# Supplementary Note: Stepwise Substitutions in a Nanobody Facing a Bacterial GTP-Binding Protein

A single aspartate, set beside a leucine and a valine on a helix, was the most distinctive feature of the site studied here. It offered a negative charge at the edge of a greasy surface, so a binder had to satisfy both. The target was a GTP-binding protein from Bacteria, possibly one domain of it, and the binder was a nanobody. Structures and outcomes alike were computed, not measured by experiment.

Target sequence: MNVEHHDLAHEFPEHREKIHSLKLGNAHFAKLFDAYHLVTKDVERLEGENVPVSDEVLEIQKKERIQLKDQLYAILIA

Starting nanobody: QVQLVESGGGLVQAGGSLRLSCAASGRTSSIHTMGWFRQAPGKERDIVAAIFVVSGGTYYADSVKGRFTISRDNAKNTVYLQMNSLKPEDTAVYYCNADSGTLANFGKSGSWGQGTQVTVSS

Residues are numbered sequentially along each chain, not by an antibody scheme. The aspartate is target D42, with L38 and V39 close by. In the starting model, binder T102 (CDR3) packed against all three and hydrogen-bonded to D42. Binder L103 (CDR3) lay on target V57 and I60, while F52 and Y59 (CDR2) also covered I60. Binder S55 (CDR2) hydrogen-bonded to target E64, and framework K65 formed a salt bridge with target E56. Each round below was compared with the current lead, which at first was this starting nanobody.

## 1. S100→T with T102→K

Together, S100→T and T102→K, both in CDR3, appeared to impair predicted binding to the target by a large margin, and the starting design remained the current lead. S100 had made only marginal contact with target L38, and T100 made none that was steady. T102 had packed on L38, V39 and D42, whereas K102 only skirted D42, despite its opposite charge. The modelled pose shifted, and the salt bridge between binder K65 and target E56 disappeared. The lost packing and salt bridge probably contributed, but the two substitutions cannot be separated.

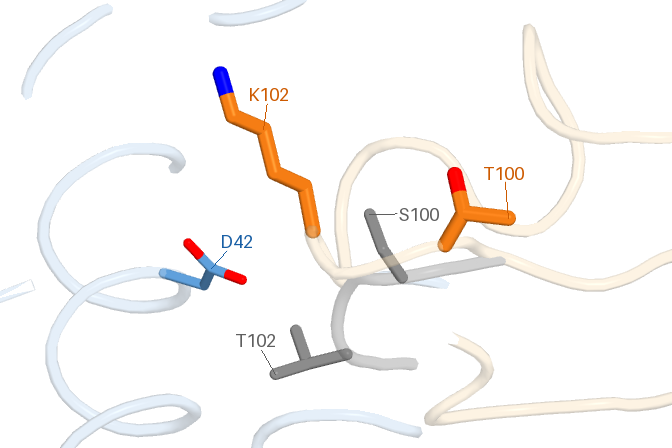
Close-up of S100→T and T102→K near target D42, with the old side chains in gray, the new ones in orange and the target in blue. Dashes in these pictures mark polar contacts in a single prediction; some don't hold up in repeat predictions, and the text doesn't count them.

## 2. F52→Y

It was F52→Y, in CDR2, that was evaluated next, and the resulting nanobody was predicted to be a looser binder than the current lead, which was kept. F52 had packed on target I60 and E64. Y52 still packed on E64 and gained a hydrogen bond to Q61, but no longer packed on I60. Elsewhere, binder T102 lost its packing on V39. The added polar contact may not have repaid the lost hydrophobic one.

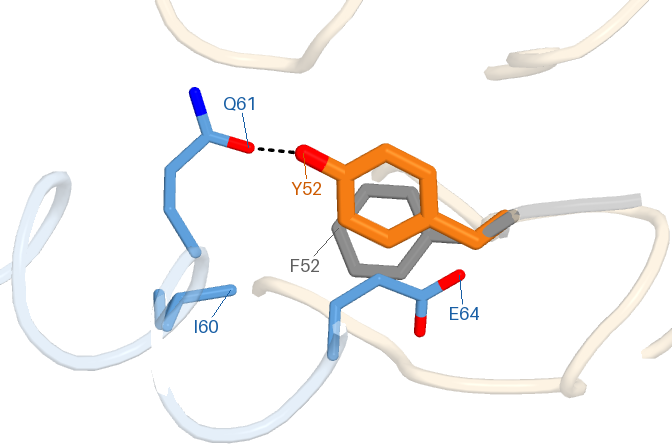
Close-up of F52→Y with target residues I60, Q61 and E64.

## 3. Y59→R

With Y59→R, in CDR2, the nanobody was predicted to bind the target less avidly, and the starting design stayed in the lead. Y59 had packed on target E56 and I60. R59 made only a glancing contact with V57 and no salt bridge with E56, although the charges were opposite. Binder L103 also lost its packing on V57. The likely cost was the aromatic packing, with no charge pairing to replace it.

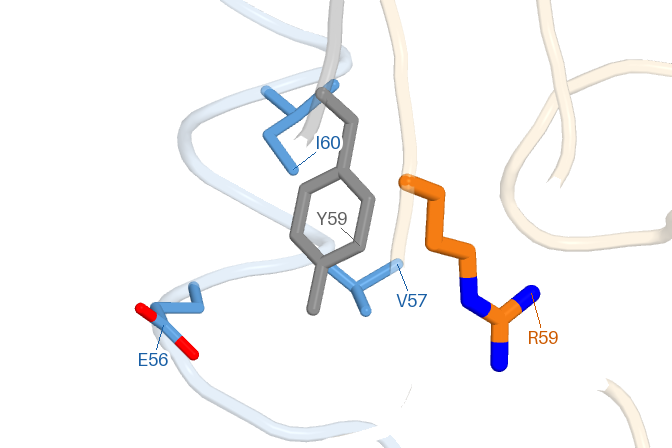
Close-up of Y59→R with target residues E56, V57 and I60.

## 4. A104→L

A104→L, in CDR3, appeared to impair predicted binding to the target, and the current lead did not change. A104 had packed on target L46, and so did L104. A larger hydrophobic side chain against a leucine looks sensible on paper, yet no listed contact was gained or lost. The contacts therefore do not explain the decline.

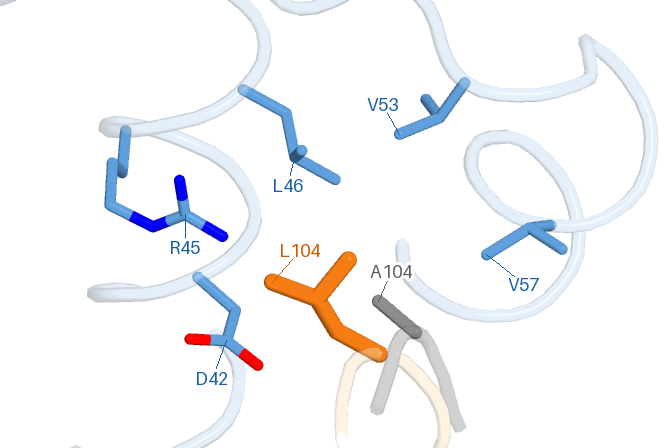
Close-up of A104→L with target residues D42, R45, L46, V53 and V57.

## 5. S100→D with L103→Y

It was the CDR3 pair S100→D and L103→Y that was evaluated here, and the resulting nanobody was predicted to be a tighter binder than the running best, so it became the current lead. S100 had grazed target L38, and D100 had no steady contact. L103 had packed on V57 and I60, with its backbone hydrogen-bonded to Q61. Y103 instead packed on L38, V39, D42, Q61 and E64, and its backbone hydrogen-bonded to both D42 and Q61. The pose shifted, binder I47 (framework) came to pack on E56 and I60, and the K65 salt bridge was lost. A large aromatic ring with a polar end plausibly suited this mixed surface, though the pair was never split.

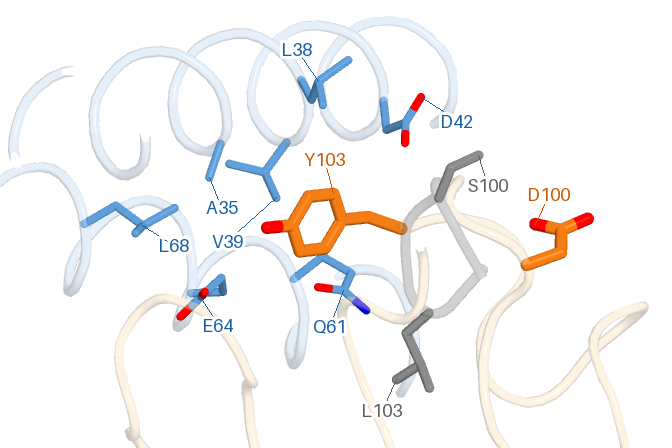
Close-up of S100→D and L103→Y with target residues A35, L38, V39, D42, Q61, E64 and L68.

## 6. T33→R with Y103→I

With T33→R in CDR1 and Y103→I in CDR3, the nanobody was predicted to bind the target about as before, and the current lead was retained. T33 had just touched target Q61, while R33 formed a salt bridge with D42. Y103 gave up its whole set of contacts, since I103 had no steady one. The pose moved, and binder Y59 gained packing and a hydrogen bond to E64. The new charge pairing may have offset the lost aromatic contacts, but neither change was tested alone.

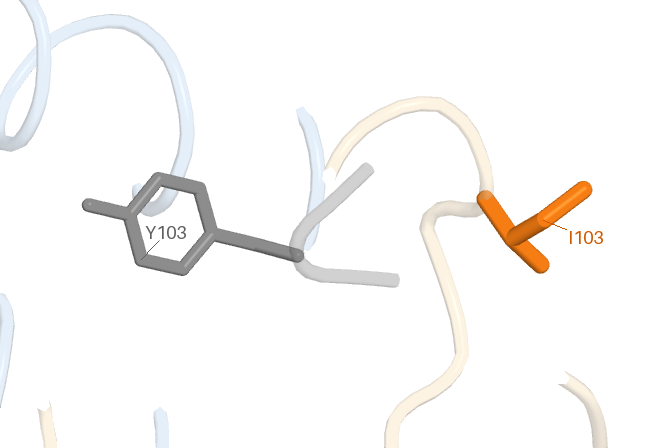
Close-up of Y103→I, with no target residue close enough to be drawn.

## 7. G57→P

G57→P, in CDR2, appeared to impair predicted binding to the target severely, and the lead stayed in place. G57 had only brushed target Q67, whereas P57 packed on it. Binder Y59 also gained packing on E56, and Y103 gained a hydrogen bond to E64. Against these, binder V54 lost its packing on L68. That single loss hardly accounts for so large a fall, and the contacts leave it unexplained.

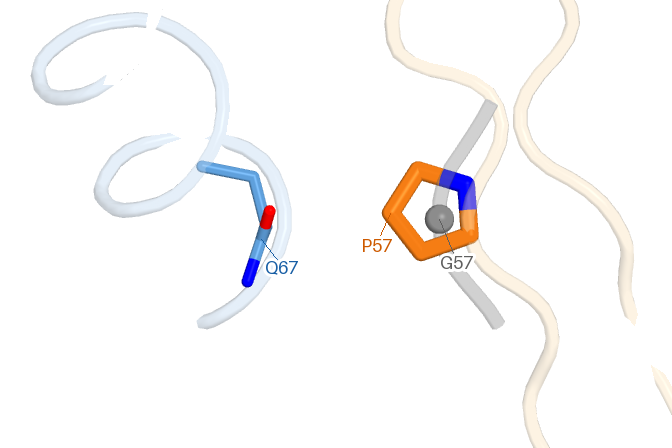
Close-up of G57→P with target residue Q67.

## 8. G57→R with Y103→E

It was G57→R (CDR2) with Y103→E (CDR3) that was evaluated, and the resulting nanobody was predicted to be a far looser binder than the running best, which was kept. R57 formed a salt bridge with target E64 and packed on Q67, more than G57 had done. Y103, however, had covered L38, V39, D42, Q61 and E64, and E103 merely approached R45. Binder S55 also lost its backbone hydrogen bond to Q71 and its packing on L68. Placing a negative side chain where the target presents D42 and E64 was probably unfavorable, though the pair leaves the blame shared.

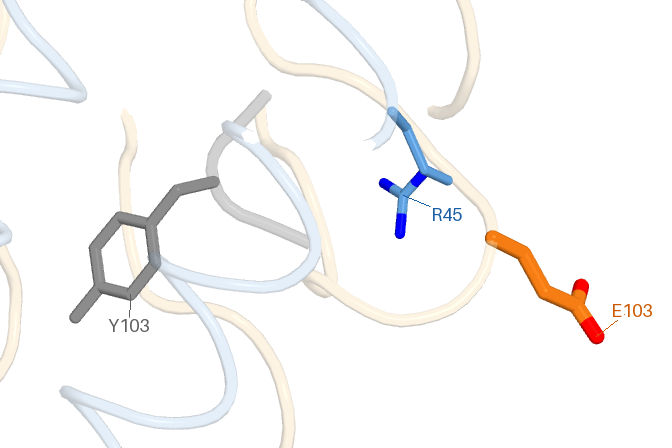
Close-up of Y103→E with target residue R45.

## 9. Y103→N

With Y103→N alone, the nanobody was predicted to bind the target much less avidly, and the lead did not change. Y103's broad packing and its backbone hydrogen bonds to target D42 and Q61 gave way to a faint contact with D42. Binder H32 (CDR1) regained packing on L38. Asparagine is polar but small and not aromatic, so it probably could not cover the same surface.

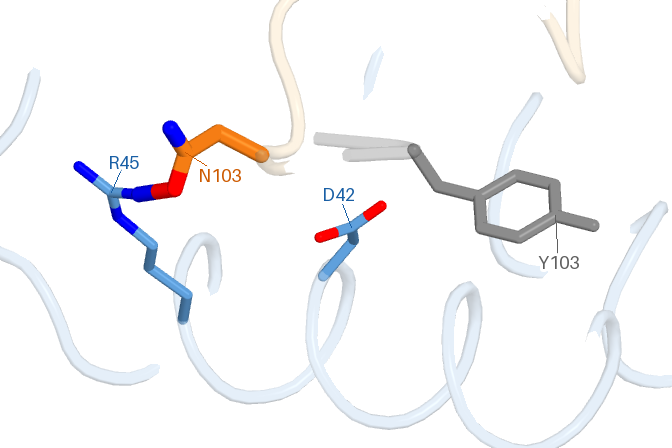
Close-up of Y103→N with target residues D42 and R45.

## 10. A104→E

A104→E, in CDR3, appeared to impair predicted binding to the target, and the current lead stood. A104 had packed on target D42 and L46. E104 formed a salt bridge with R45 and a backbone hydrogen bond to D42, but its negative charge also sat close to D42's, and the packing on L46 was gone. Repulsion from D42 may have outweighed the attraction to R45.

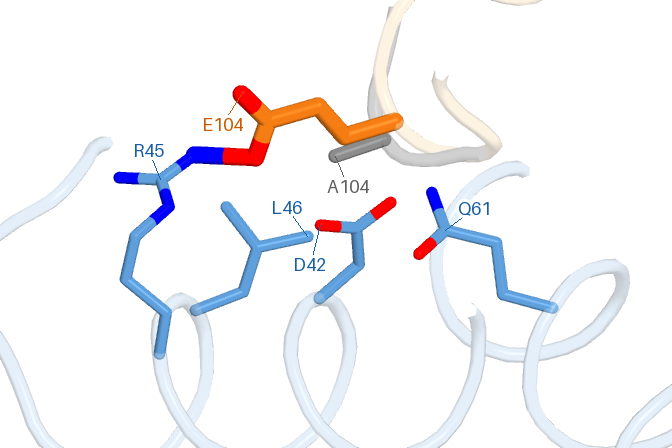
Close-up of A104→E with target residues D42, R45, L46 and Q61.

## 11. F52→Y, in the new lead

It was F52→Y that was evaluated again, now alongside D100 and Y103, and the resulting nanobody was predicted to be a tighter binder than the running best; it became the current lead. F52 had packed on target I60 and E64. Y52 kept both contacts, added packing on Q67, and hydrogen-bonded through its side chain to the backbone of I60. In round 2 the same substitution had lost I60. Adding a polar group while keeping the hydrophobic contact probably explains the difference.

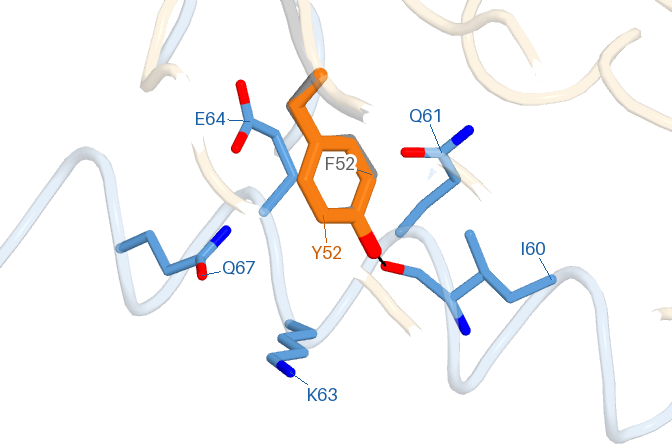
Close-up of F52→Y with target residues I60, Q61, K63, E64 and Q67.

## 12. A50→S with Y103→G

With A50→S (CDR2) and Y103→G (CDR3), the nanobody was predicted to bind the target far less avidly, and the lead was unchanged. A50 had lightly touched target I60, and Y103 had packed across L38, V39, D42, Q61 and E64. The model gave no trustworthy placement for the variant, so its new contacts cannot be read. Glycine has no side chain to supply the tyrosine's packing, a likely factor, although A50→S was not isolated.

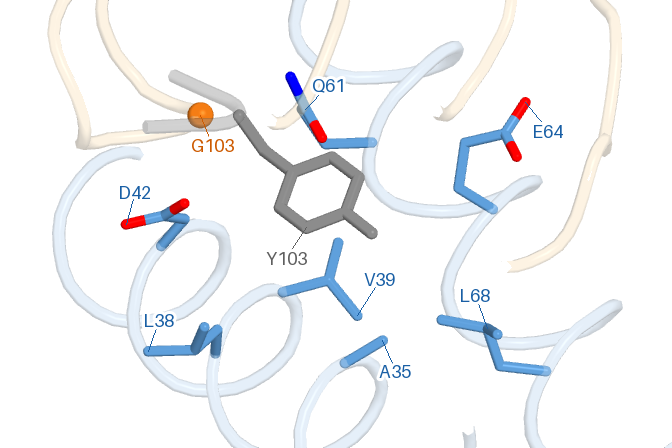
Close-up of Y103→G with target residues A35, L38, V39, D42, Q61, E64 and L68.

## 13. S55→L with F106→Y

S55→L (CDR2) and F106→Y (CDR3) together appeared to impair predicted binding to the target by a wide margin, leaving the lead in place. S55 had hydrogen-bonded to target E64 and Q67, with backbone hydrogen bonds to E64 and Q71, and packed on L68. F106 had packed on I60. No reliable pose emerged. Leucine cannot form the side-chain hydrogen bonds of serine, which may have mattered, but the share due to F106→Y is unknown.

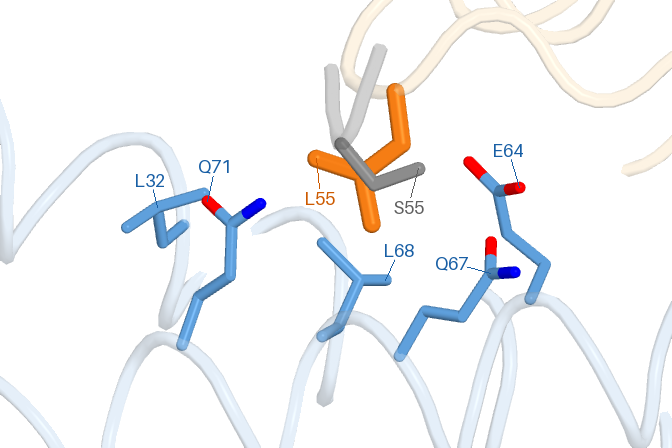
Close-up of S55→L with target residues L32, E64, Q67, L68 and Q71.

## 14. S55→G with F106→E

It was S55→G with F106→E that was evaluated, at the same two positions, and the resulting nanobody was predicted to be a far looser binder than the running best, so the lead held. The S55 hydrogen bonds to target E64 and Q67 and the F106 packing on I60 were again at stake, and again the binder could not be placed with confidence. Glycine, like leucine, lacks serine's hydroxyl, and glutamate puts a charge where a ring had met isoleucine. Either could have contributed.

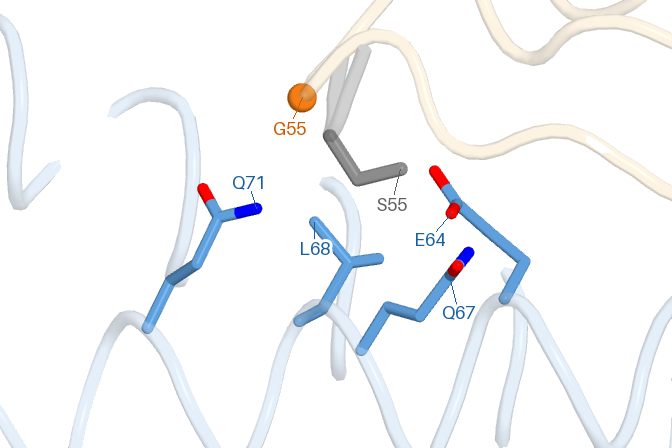
Close-up of S55→G with target residues E64, Q67, L68 and Q71.

## 15. A104→Y

With A104→Y, the nanobody was predicted to bind the target much less avidly, and the current lead remained. A104 had packed on target D42 and L46, but the variant had no dependable pose from which to read what Y104 did. The size of tyrosine is a plausible cause, since this position faced the target closely.

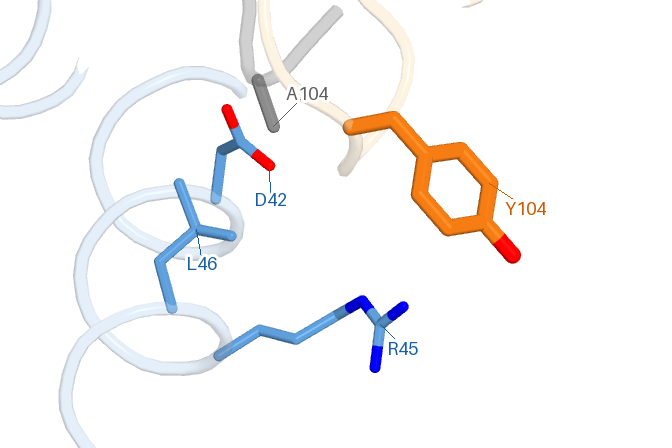
Close-up of A104→Y with target residues D42, R45 and L46.

## 16. G101→L with T102→A

G101→L and T102→A, neighbors in CDR3, appeared to impair predicted binding to the target greatly, and the lead was not replaced. G101 had grazed target L38, and L101 had no steady contact. T102 had lightly touched D42 and R45, and A102 lightly touched D42 and Q61. Binder T33 lost a hydrogen bond to Q61 and I47 lost packing on E56, while Y52 gained a hydrogen bond to Q61. These modest changes do not clearly explain so large a decline.

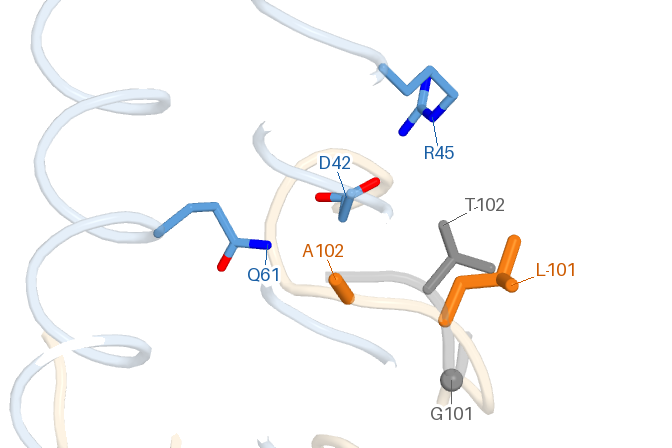
Close-up of G101→L and T102→A with target residues D42, R45 and Q61.

## The final design

The overall best was the lead from round 11, which carried F52→Y, S100→D and L103→Y. It was predicted to bind far better than the starting nanobody, with a confidently modelled interface.

Final nanobody: QVQLVESGGGLVQAGGSLRLSCAASGRTSSIHTMGWFRQAPGKERDIVAAIYVVSGGTYYADSVKGRFTISRDNAKNTVYLQMNSLKPEDTAVYYCNADDGTYANFGKSGSWGQGTQVTVSS

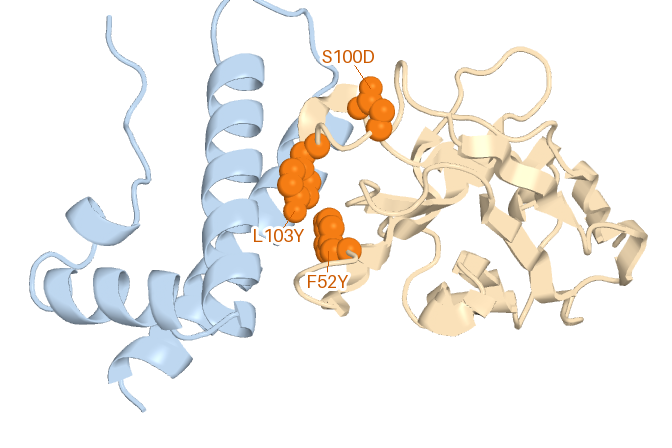
The whole final complex, with the target in pale blue, the binder in pale orange and the side chains that differ from the start as orange spheres.

## What this target wants from a binder

The predictions favored a large aromatic residue at binder position 103, where tyrosine spanned target L38, V39, D42, Q61 and E64. Asparagine alone fared much worse there, and glutamate and glycine did so in pairs. Isoleucine held level only alongside T33→R, whose arginine paired with D42.

Position 52 favored an aromatic ring resting on target I60. Tyrosine surpassed phenylalanine only when that packing survived, so the surrounding sequence mattered. At position 59, tyrosine was preferred to arginine, at least in the starting design.

Position 104 favored small alanine: leucine, glutamate and tyrosine each lowered predicted binding when tested alone. Position 57 favored glycine over proline, while arginine there was tried only with Y103→E. A small polar serine at 55 and a hydrophobic ring at 106 looked well matched to E64, Q67 and I60, but they were only ever changed together. Evidence at 100, 101 and 102 was likewise paired, and remains tentative.

Overall, the predictions favored aromatic side chains with a polar edge over the leucine, valine and isoleucine surface, and small residues where the chains ran close. They advised against negative charge near D42, against bulk at 104, and against assuming that an opposite charge nearby will form a salt bridge.